Biochemist: The target is a nitroreductase family deazaflavin-dependent oxidoreductase from the Terrabacteria group.

Its sequence: MPDISDAARRALSSDKTIDITTTGKQTGQPRKTEIWFMYIEGRVFITGTPGQRDWYANLVSNPDFTFHLKESAKIDLTARATPVTEPEERRRVMSAPETEWYRGQATMDQLITGSPMIEVHFD

The starting minibinder: GEDDYDFDPDVYFDFKFRYMAFARRLARRAAASGGPISERDRAQLERMRRMYLRHRRMYLRYLRQQ

A model of the two together, with the target as the first chain:
């Protein structure tokens, strides 16, 4: 378990948007993206509607990134991405109350097949 | 500060559609109840509006460069 401050733990459980800084797949340069995250039973995920995403390609190429809390706290967390590729785990994530928005945008089959999805781990 | 971000059109559309959906939900509730939107909901709506408008400016810039 990482030694995350109380403020960071609270922000993970209450905040909805963050910034992430990834390493550009083509350029090797830092790339900053504003994005939603999901906090599901103590686990942190970043996903989207079906389609290709530069942020996902960057994280597949280099899984180390910075997770920037910015709503209830302003804290930078060293993070590592694990792509969620197994269909049953993708279904579990897309079935959670926290991911309801995505189910309004695409069918479950489309989300399981085509959505970018990573789990976030903090060091 | 919105120039800090790398533009991704699909991220823009996610912020746009989330903002519009939340705004419609609150408008329907206010119409049905006749009462005011809560301070918490109003603050959240304004925050989402700022995020949406930030990404919209980036999107318009992207379109001019095509």
């Amino acid at each position: 378990m990482p030694d995350i401050s109380d403020a960071a733990r609270r922000a993970l459980s209450s905040d909805k948007t963050i910034d992430i800084t990834t390493t550009g797949k083509q350029t090797g340069q830092p790339r900053k993206t504003e994005i939603w995250f999901m906090y599901i039973e103590g686990r942190v995920f970043i996903t989207g509607t079906p389609g290709q995403r530069d942020w996902y390609a960057n994280l597949v190429s280099n899984p180390d990134f910075t997770f920037h809390l910015k709503e209830s706290a302003k804290i930078d967390l060293t993070a590592r991405a694990t792509p969620v590729t197994e269909p049953e785990e993708r279904r579990r994530v897309m079935s959670a109350p926290e991911t309801e928005w995505y189910r309004g945008q695409a069918t479950m089959d489309q989300l399981i097949t085509g959505s970018p999805m990573i789990e976030v781990h903090f060091d | 500060g919105e120039d800090d971000y790398d533009f991704d059109p699909d991220v823009y559309f996610d912020f746009k559609f989330r903002y519009m959906a939340f705004a419609r939900r609150l408008a329907r509730r206010a119409a049905a109840s006749g009462g005011p939107i809560s301070e918490r909901d109003r603050a959240q709506l304004e925050r989402m509006r700022r995020m949406y408008l930030r990404h919209r400016r980036m999107y318009l810039r992207y379109l001019r460069q095509q």

Structural biologist: Every structure and effect here comes from computational prediction, not measurement.

Biochemist: Could Y5F/F17I give the binder a tighter predicted hold on the target?

Structural biologist: Binder loop residue Y5 hydrogen-bonds to target D19 and K70 and lies against D19, K32, T33 and E34. F17, in the binder's first helix, touches target W101. The predicted hold stays similar, so the starting design remains our template. F5 keeps only target E34 and I17 has no steady partner, but the pose shifts, and new contacts from binder D10, V11 and F13 may compensate.

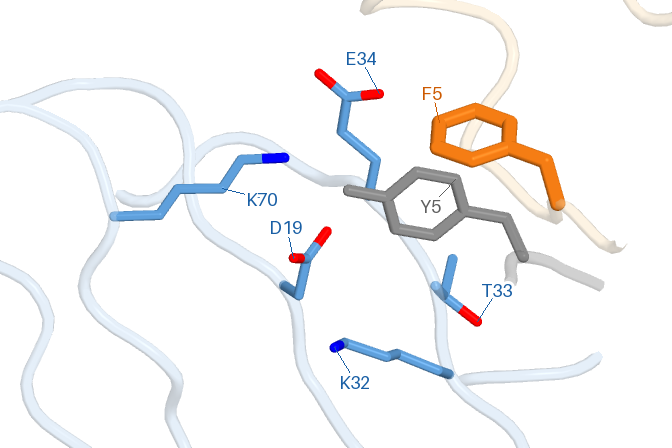
Y5F beside target D19, K32, T33, E34 and K70, with the old side chain gray, the new one orange and target residues blue. In every panel, a dashed line is a polar contact in that particular model; the description keeps to bonds found in a majority of the models.

Biochemist: Does Q44M help or hurt?

Structural biologist: Q44, in the binder's second helix, has no lasting target contact. The replacement is predicted to do neither. Methionine only grazes target K16, probably too lightly to matter.

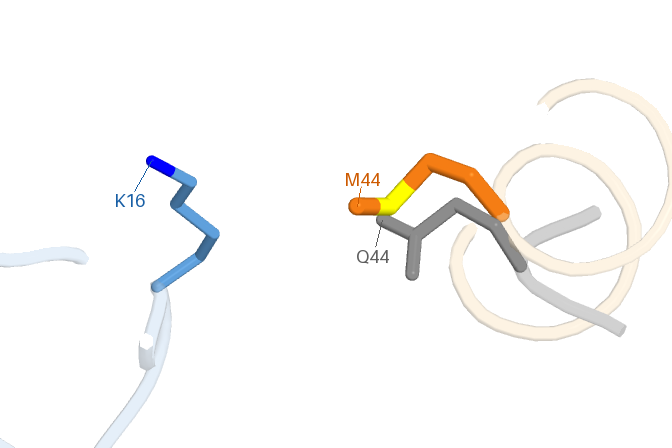
Q44M beside target K16.

Biochemist: Is Y5G/M51S expected to enhance or reduce affinity?

Structural biologist: Alongside Y5 and its hydrogen bonds, this changes second-helix M51, which rests on target T17 and W36. It is expected to reduce affinity. No reliable pose emerges. Shrinking both side chains plausibly removes support, but their effects cannot be separated.

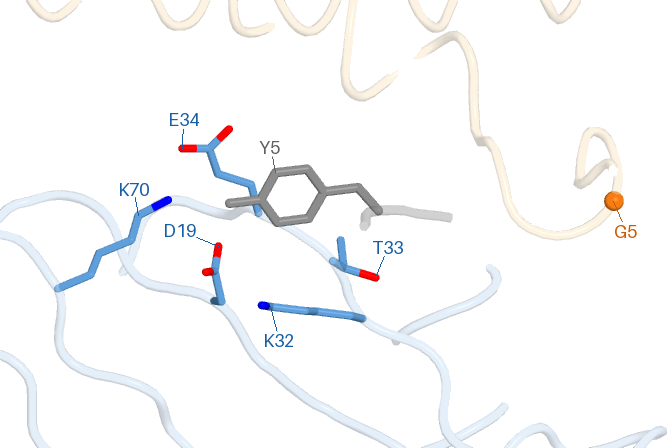
Y5G laid onto the earlier pose, beside target D19, K32, T33, E34 and K70.

Biochemist: How does R18M affect the computed thermodynamic favourability of binding?

Structural biologist: Binder R18, in the first helix, leans on target W36 and W101 and hydrogen-bonds to Y102. Predicted favourability is essentially unaffected. Methionine loses that bond but keeps both tryptophans, suggesting that packing matters more here than charge.

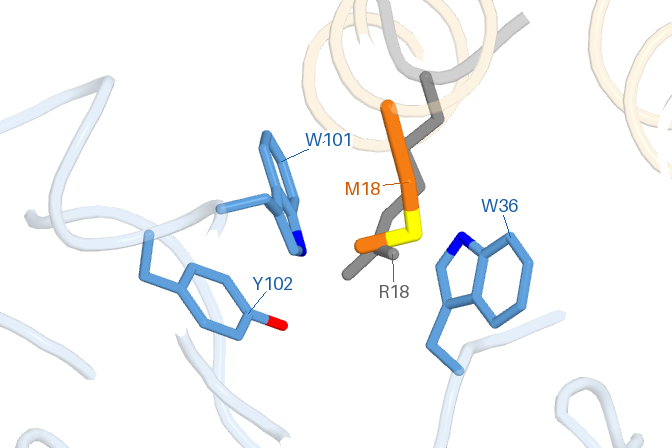
R18M beside target W36, W101 and Y102.

Biochemist: Is the target predicted to be bound less tightly after D8E?

Structural biologist: Binder loop residue D8 only brushes target R53, D54 and W55. With the replacement, binding is predicted to be far tighter, and this becomes the template. Glutamate hydrogen-bonds to the backbone of target D54 and W55. Its extra methylene probably supplies the reach, outweighing the nearby negative charge of D54.

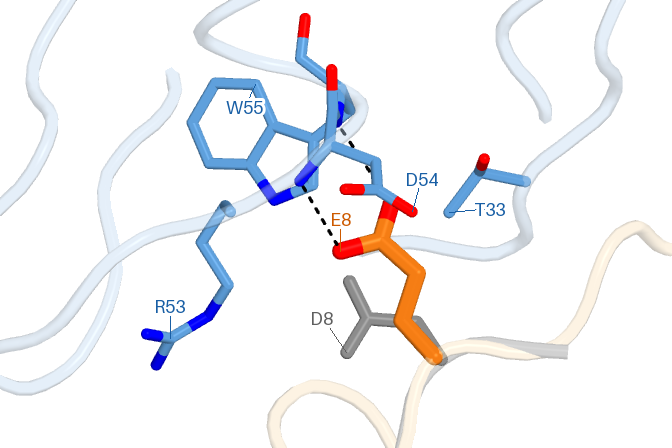
D8E beside target R53, D54 and W55.

Biochemist: Could R18I/R25M tighten the new template's predicted hold?

Structural biologist: Binder R18 contacts target W36 and W101, while R25, further along the helix, has no steady partner. The modelled hold stays similar, so neither replacement is kept. I18 adds target Y102 and M25 reaches W101, but binder D10 loses its salt bridge to target R53, perhaps offsetting those gains.

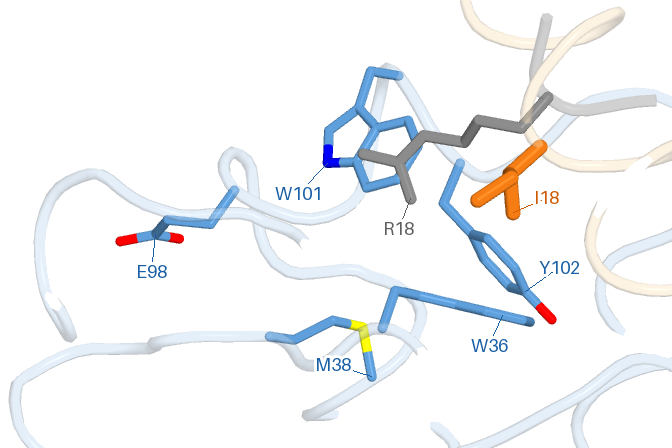
R18I beside target W36, W101 and Y102.

Biochemist: Does E8Y/R18I help or hurt?

Structural biologist: Binder E8 holds the backbone of target D54 and W55, and R18 meets the tryptophan pair. The prediction is that it hurts greatly. Y8 touches target T33 and D54 without those hydrogen bonds, while I18 retains both tryptophans. The lost bonds are the likelier cause, though this round does not isolate them.

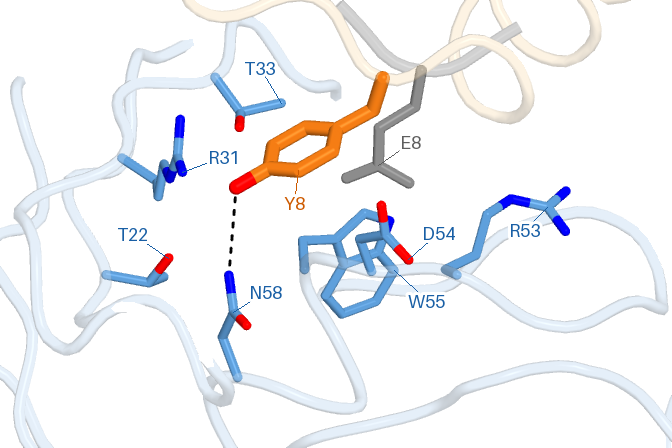
E8Y beside target T33, D54 and W55.

Biochemist: Is R18H/R25M expected to enhance or reduce affinity?

Structural biologist: Again, binder R18 starts against target W36 and W101, with R25 unengaged. Affinity is expected to fall. H18 adds target Y102, M25 meets W101, and binder D10 loses its salt bridge. That closely resembles R18I/R25M, so the contacts don't explain the difference.

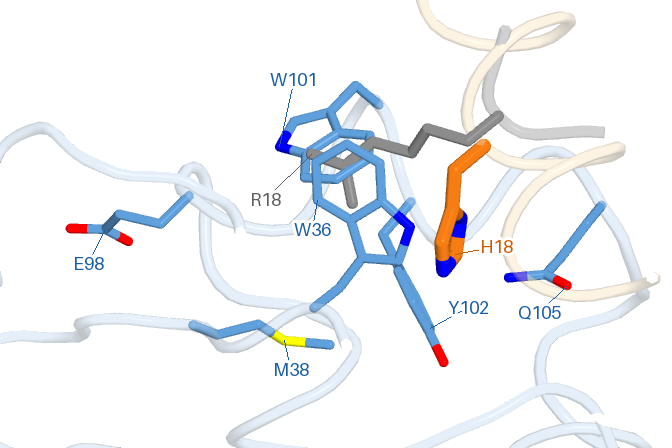
R18H beside target W36, W101 and Y102.

Biochemist: What does F17Q/R25V do to the predicted favourability of binding?

Structural biologist: Binder F17 now only skims target W101 and Q105, and R25 has no partner. Computed favourability is about the same, and the template stands. Q17 rests on target W101 while V25 stays free, suggesting that neither position contributes much here.

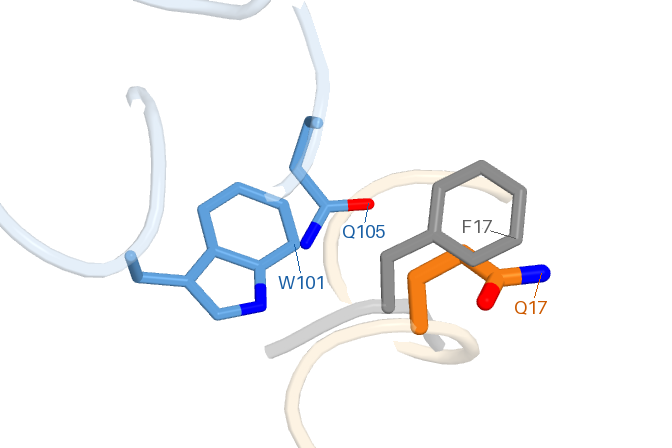
F17Q beside target W101 and Q105.

Biochemist: Is the target expected to be bound less tightly after H55E?

Structural biologist: H55, in the binder's second helix, touches and hydrogen-bonds to target E34. Yes, binding is predicted to be far weaker. There is no dependable pose to inspect, but replacing a hydrogen-bond donor with a carboxylate would plausibly repel E34.

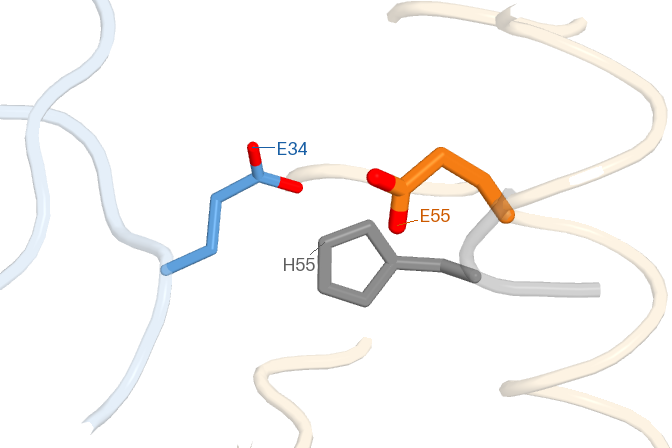
H55E beside target E34.

Biochemist: Could M51P give a tighter modelled hold?

Structural biologist: Binder M51 sits against target T17 and W36. Yes, the predicted hold is tighter, and P51 joins the template. Proline keeps only T17, while binder D14 gains a hydrogen bond to the backbone of target T49 and binder R54 settles against target E34. Proline often disturbs helices, but here it may allow a better fit elsewhere.

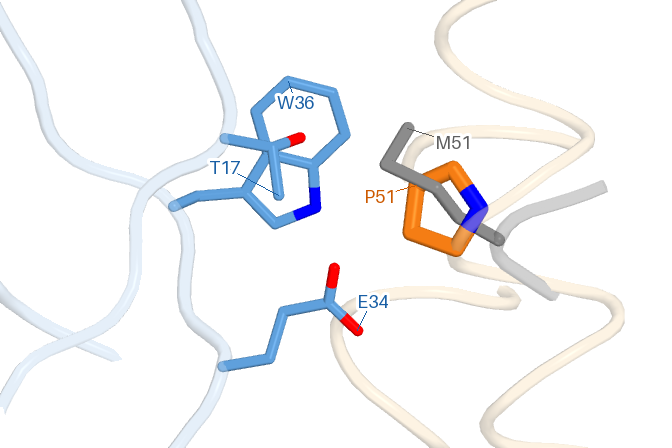
M51P beside target T17, E34 and W36.

Biochemist: Does E8Y/P51R help or hurt?

Structural biologist: Binder E8 bonds to the backbone of target D54 and W55, and P51 touches target T17. It hurts badly in the prediction. R51 hydrogen-bonds to T17 and forms a salt bridge with target E71, but Y8 lacks the backbone bonds and binder D14 releases target T49. Either replacement could be responsible, though both variants carrying Y8 fare poorly.

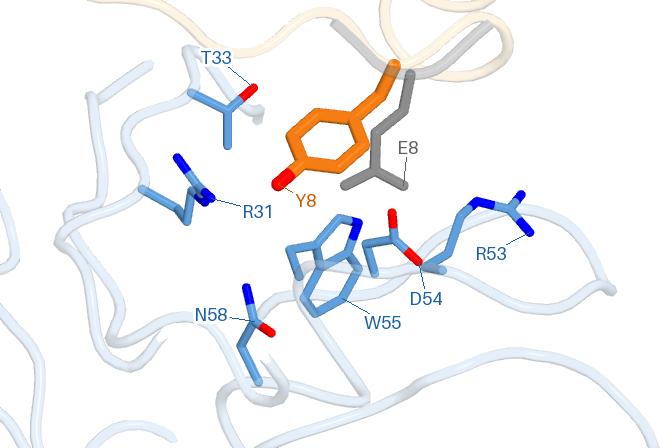
E8Y beside target T33, R53, D54 and W55.

Biochemist: Is P51D expected to be affinity-enhancing or affinity-reducing?

Structural biologist: The binder's proline contacts target T17. The replacement is expected to be strongly reducing. Aspartate finds no stable partner, and binder D14 again loses target T49. A charged side chain seems ill suited to this spot and may undo the fit that proline allows.

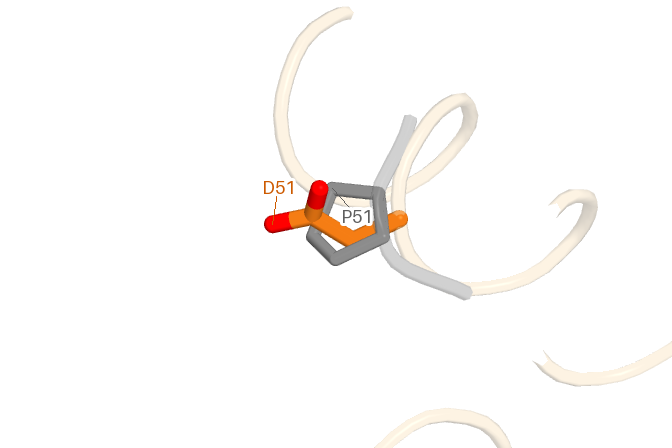
P51D, with the old binder laid onto the new pose.

Biochemist: How is the computed favourability of binding affected by D10G/R18I?

Structural biologist: D10, in the binder's first helix, forms a salt bridge with target R53, and R18 now touches target W36, M38 and W101. Predicted favourability goes up, and both replacements enter the template. G10 hardly reaches R53, I18 lies against target W36, W101 and Y102, and binder F22 and R25 also meet W101. Broader packing on this aromatic patch may explain the gain, but neither replacement can take sole credit.

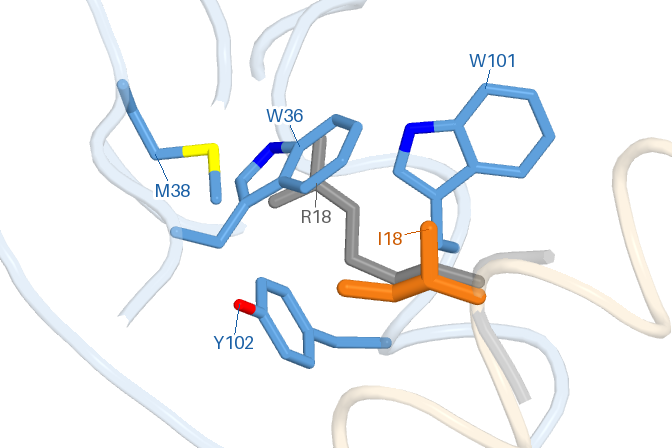
R18I beside target W36, M38, W101 and Y102.

Biochemist: Is Y5K predicted to leave the target less tightly bound?

Structural biologist: Binder Y5 still hydrogen-bonds to target D19 and K70 and covers the strand from K32 to E34. Yes, weaker binding is predicted, so tyrosine stays. Lysine forms a salt bridge with D19 but gives up the ring's packing and brings positive charge near K70, which probably costs more than the bridge repays.

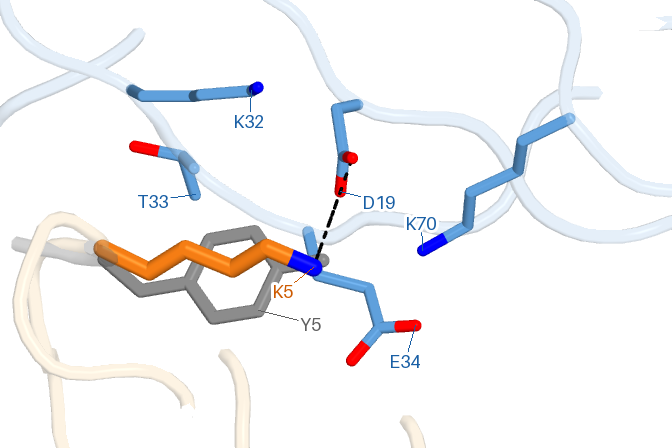
Y5K beside target D19, K32, T33, E34 and K70.

Biochemist: Could F15N/R54A tighten the predicted hold?

Structural biologist: Binder F15, in the first helix, nestles against target T17, E34, I35 and W36, while binder R54 forms a salt bridge with E34. No, the modelled hold is looser. N15 merely grazes W36 and A54 has no steady contact. Binder R50 takes up a bridge to E34, so lost aromatic packing may be the larger cost, though it is not isolated.

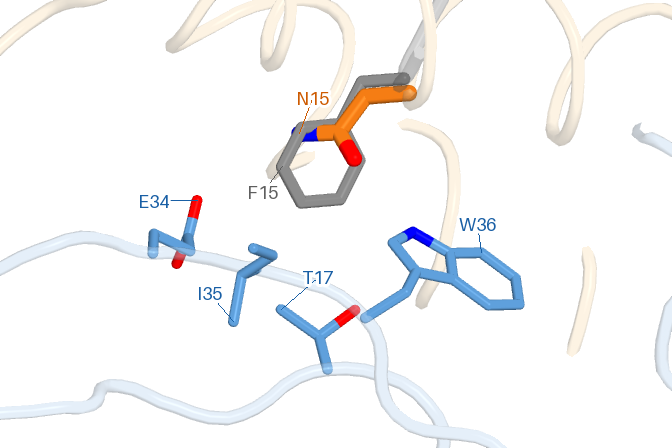
F15N beside target T17, E34, I35 and W36.

Biochemist: Which design ranks best overall?

Structural biologist: The one carrying D8E/D10G/R18I/M51P, which is predicted to bind far better than the start.

Its sequence: GEDDYDFEPGVYFDFKFIYMAFARRLARRAAASGGPISERDRAQLERMRRPYLRHRRMYLRYLRQQ

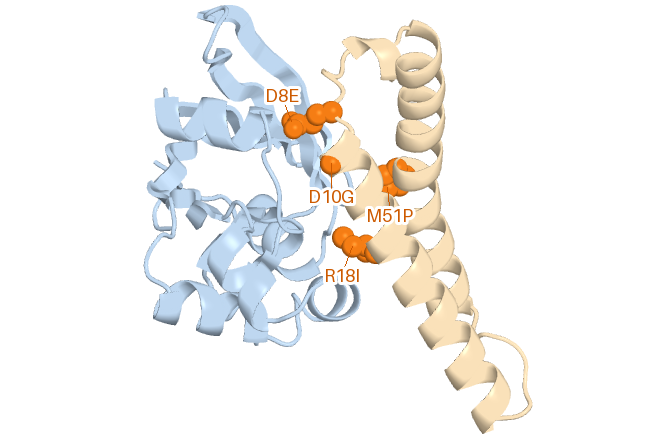
The final complex, with the target pale blue, the binder pale orange and side chains that differ from the start as orange spheres.

Biochemist: So what does this target want from a binder?

Structural biologist: In the binder's loop, the predictions favor glutamate at 8, long enough to reach the backbone of target D54 and W55, and an aromatic ring at 5 against the strand around target E34. In the first helix, they favor F15 and a side chain at 18 that packs between target W36 and W101, with isoleucine doing best alongside G10. Binder D14 adds hydrogen bonds to target T49. In the second helix, they favor proline at 51 against target T17, with binder H55 and R54 complementing the acidic target E34.

Binder positions 17, 25 and 44 appear more tolerant. The predictions argue against acidic residues at 51 or 55 and lysine at 5. On the evidence of paired replacements only, they also discourage tyrosine at 8, histidine at 18, and trading the rings at 5 or 15 for small residues.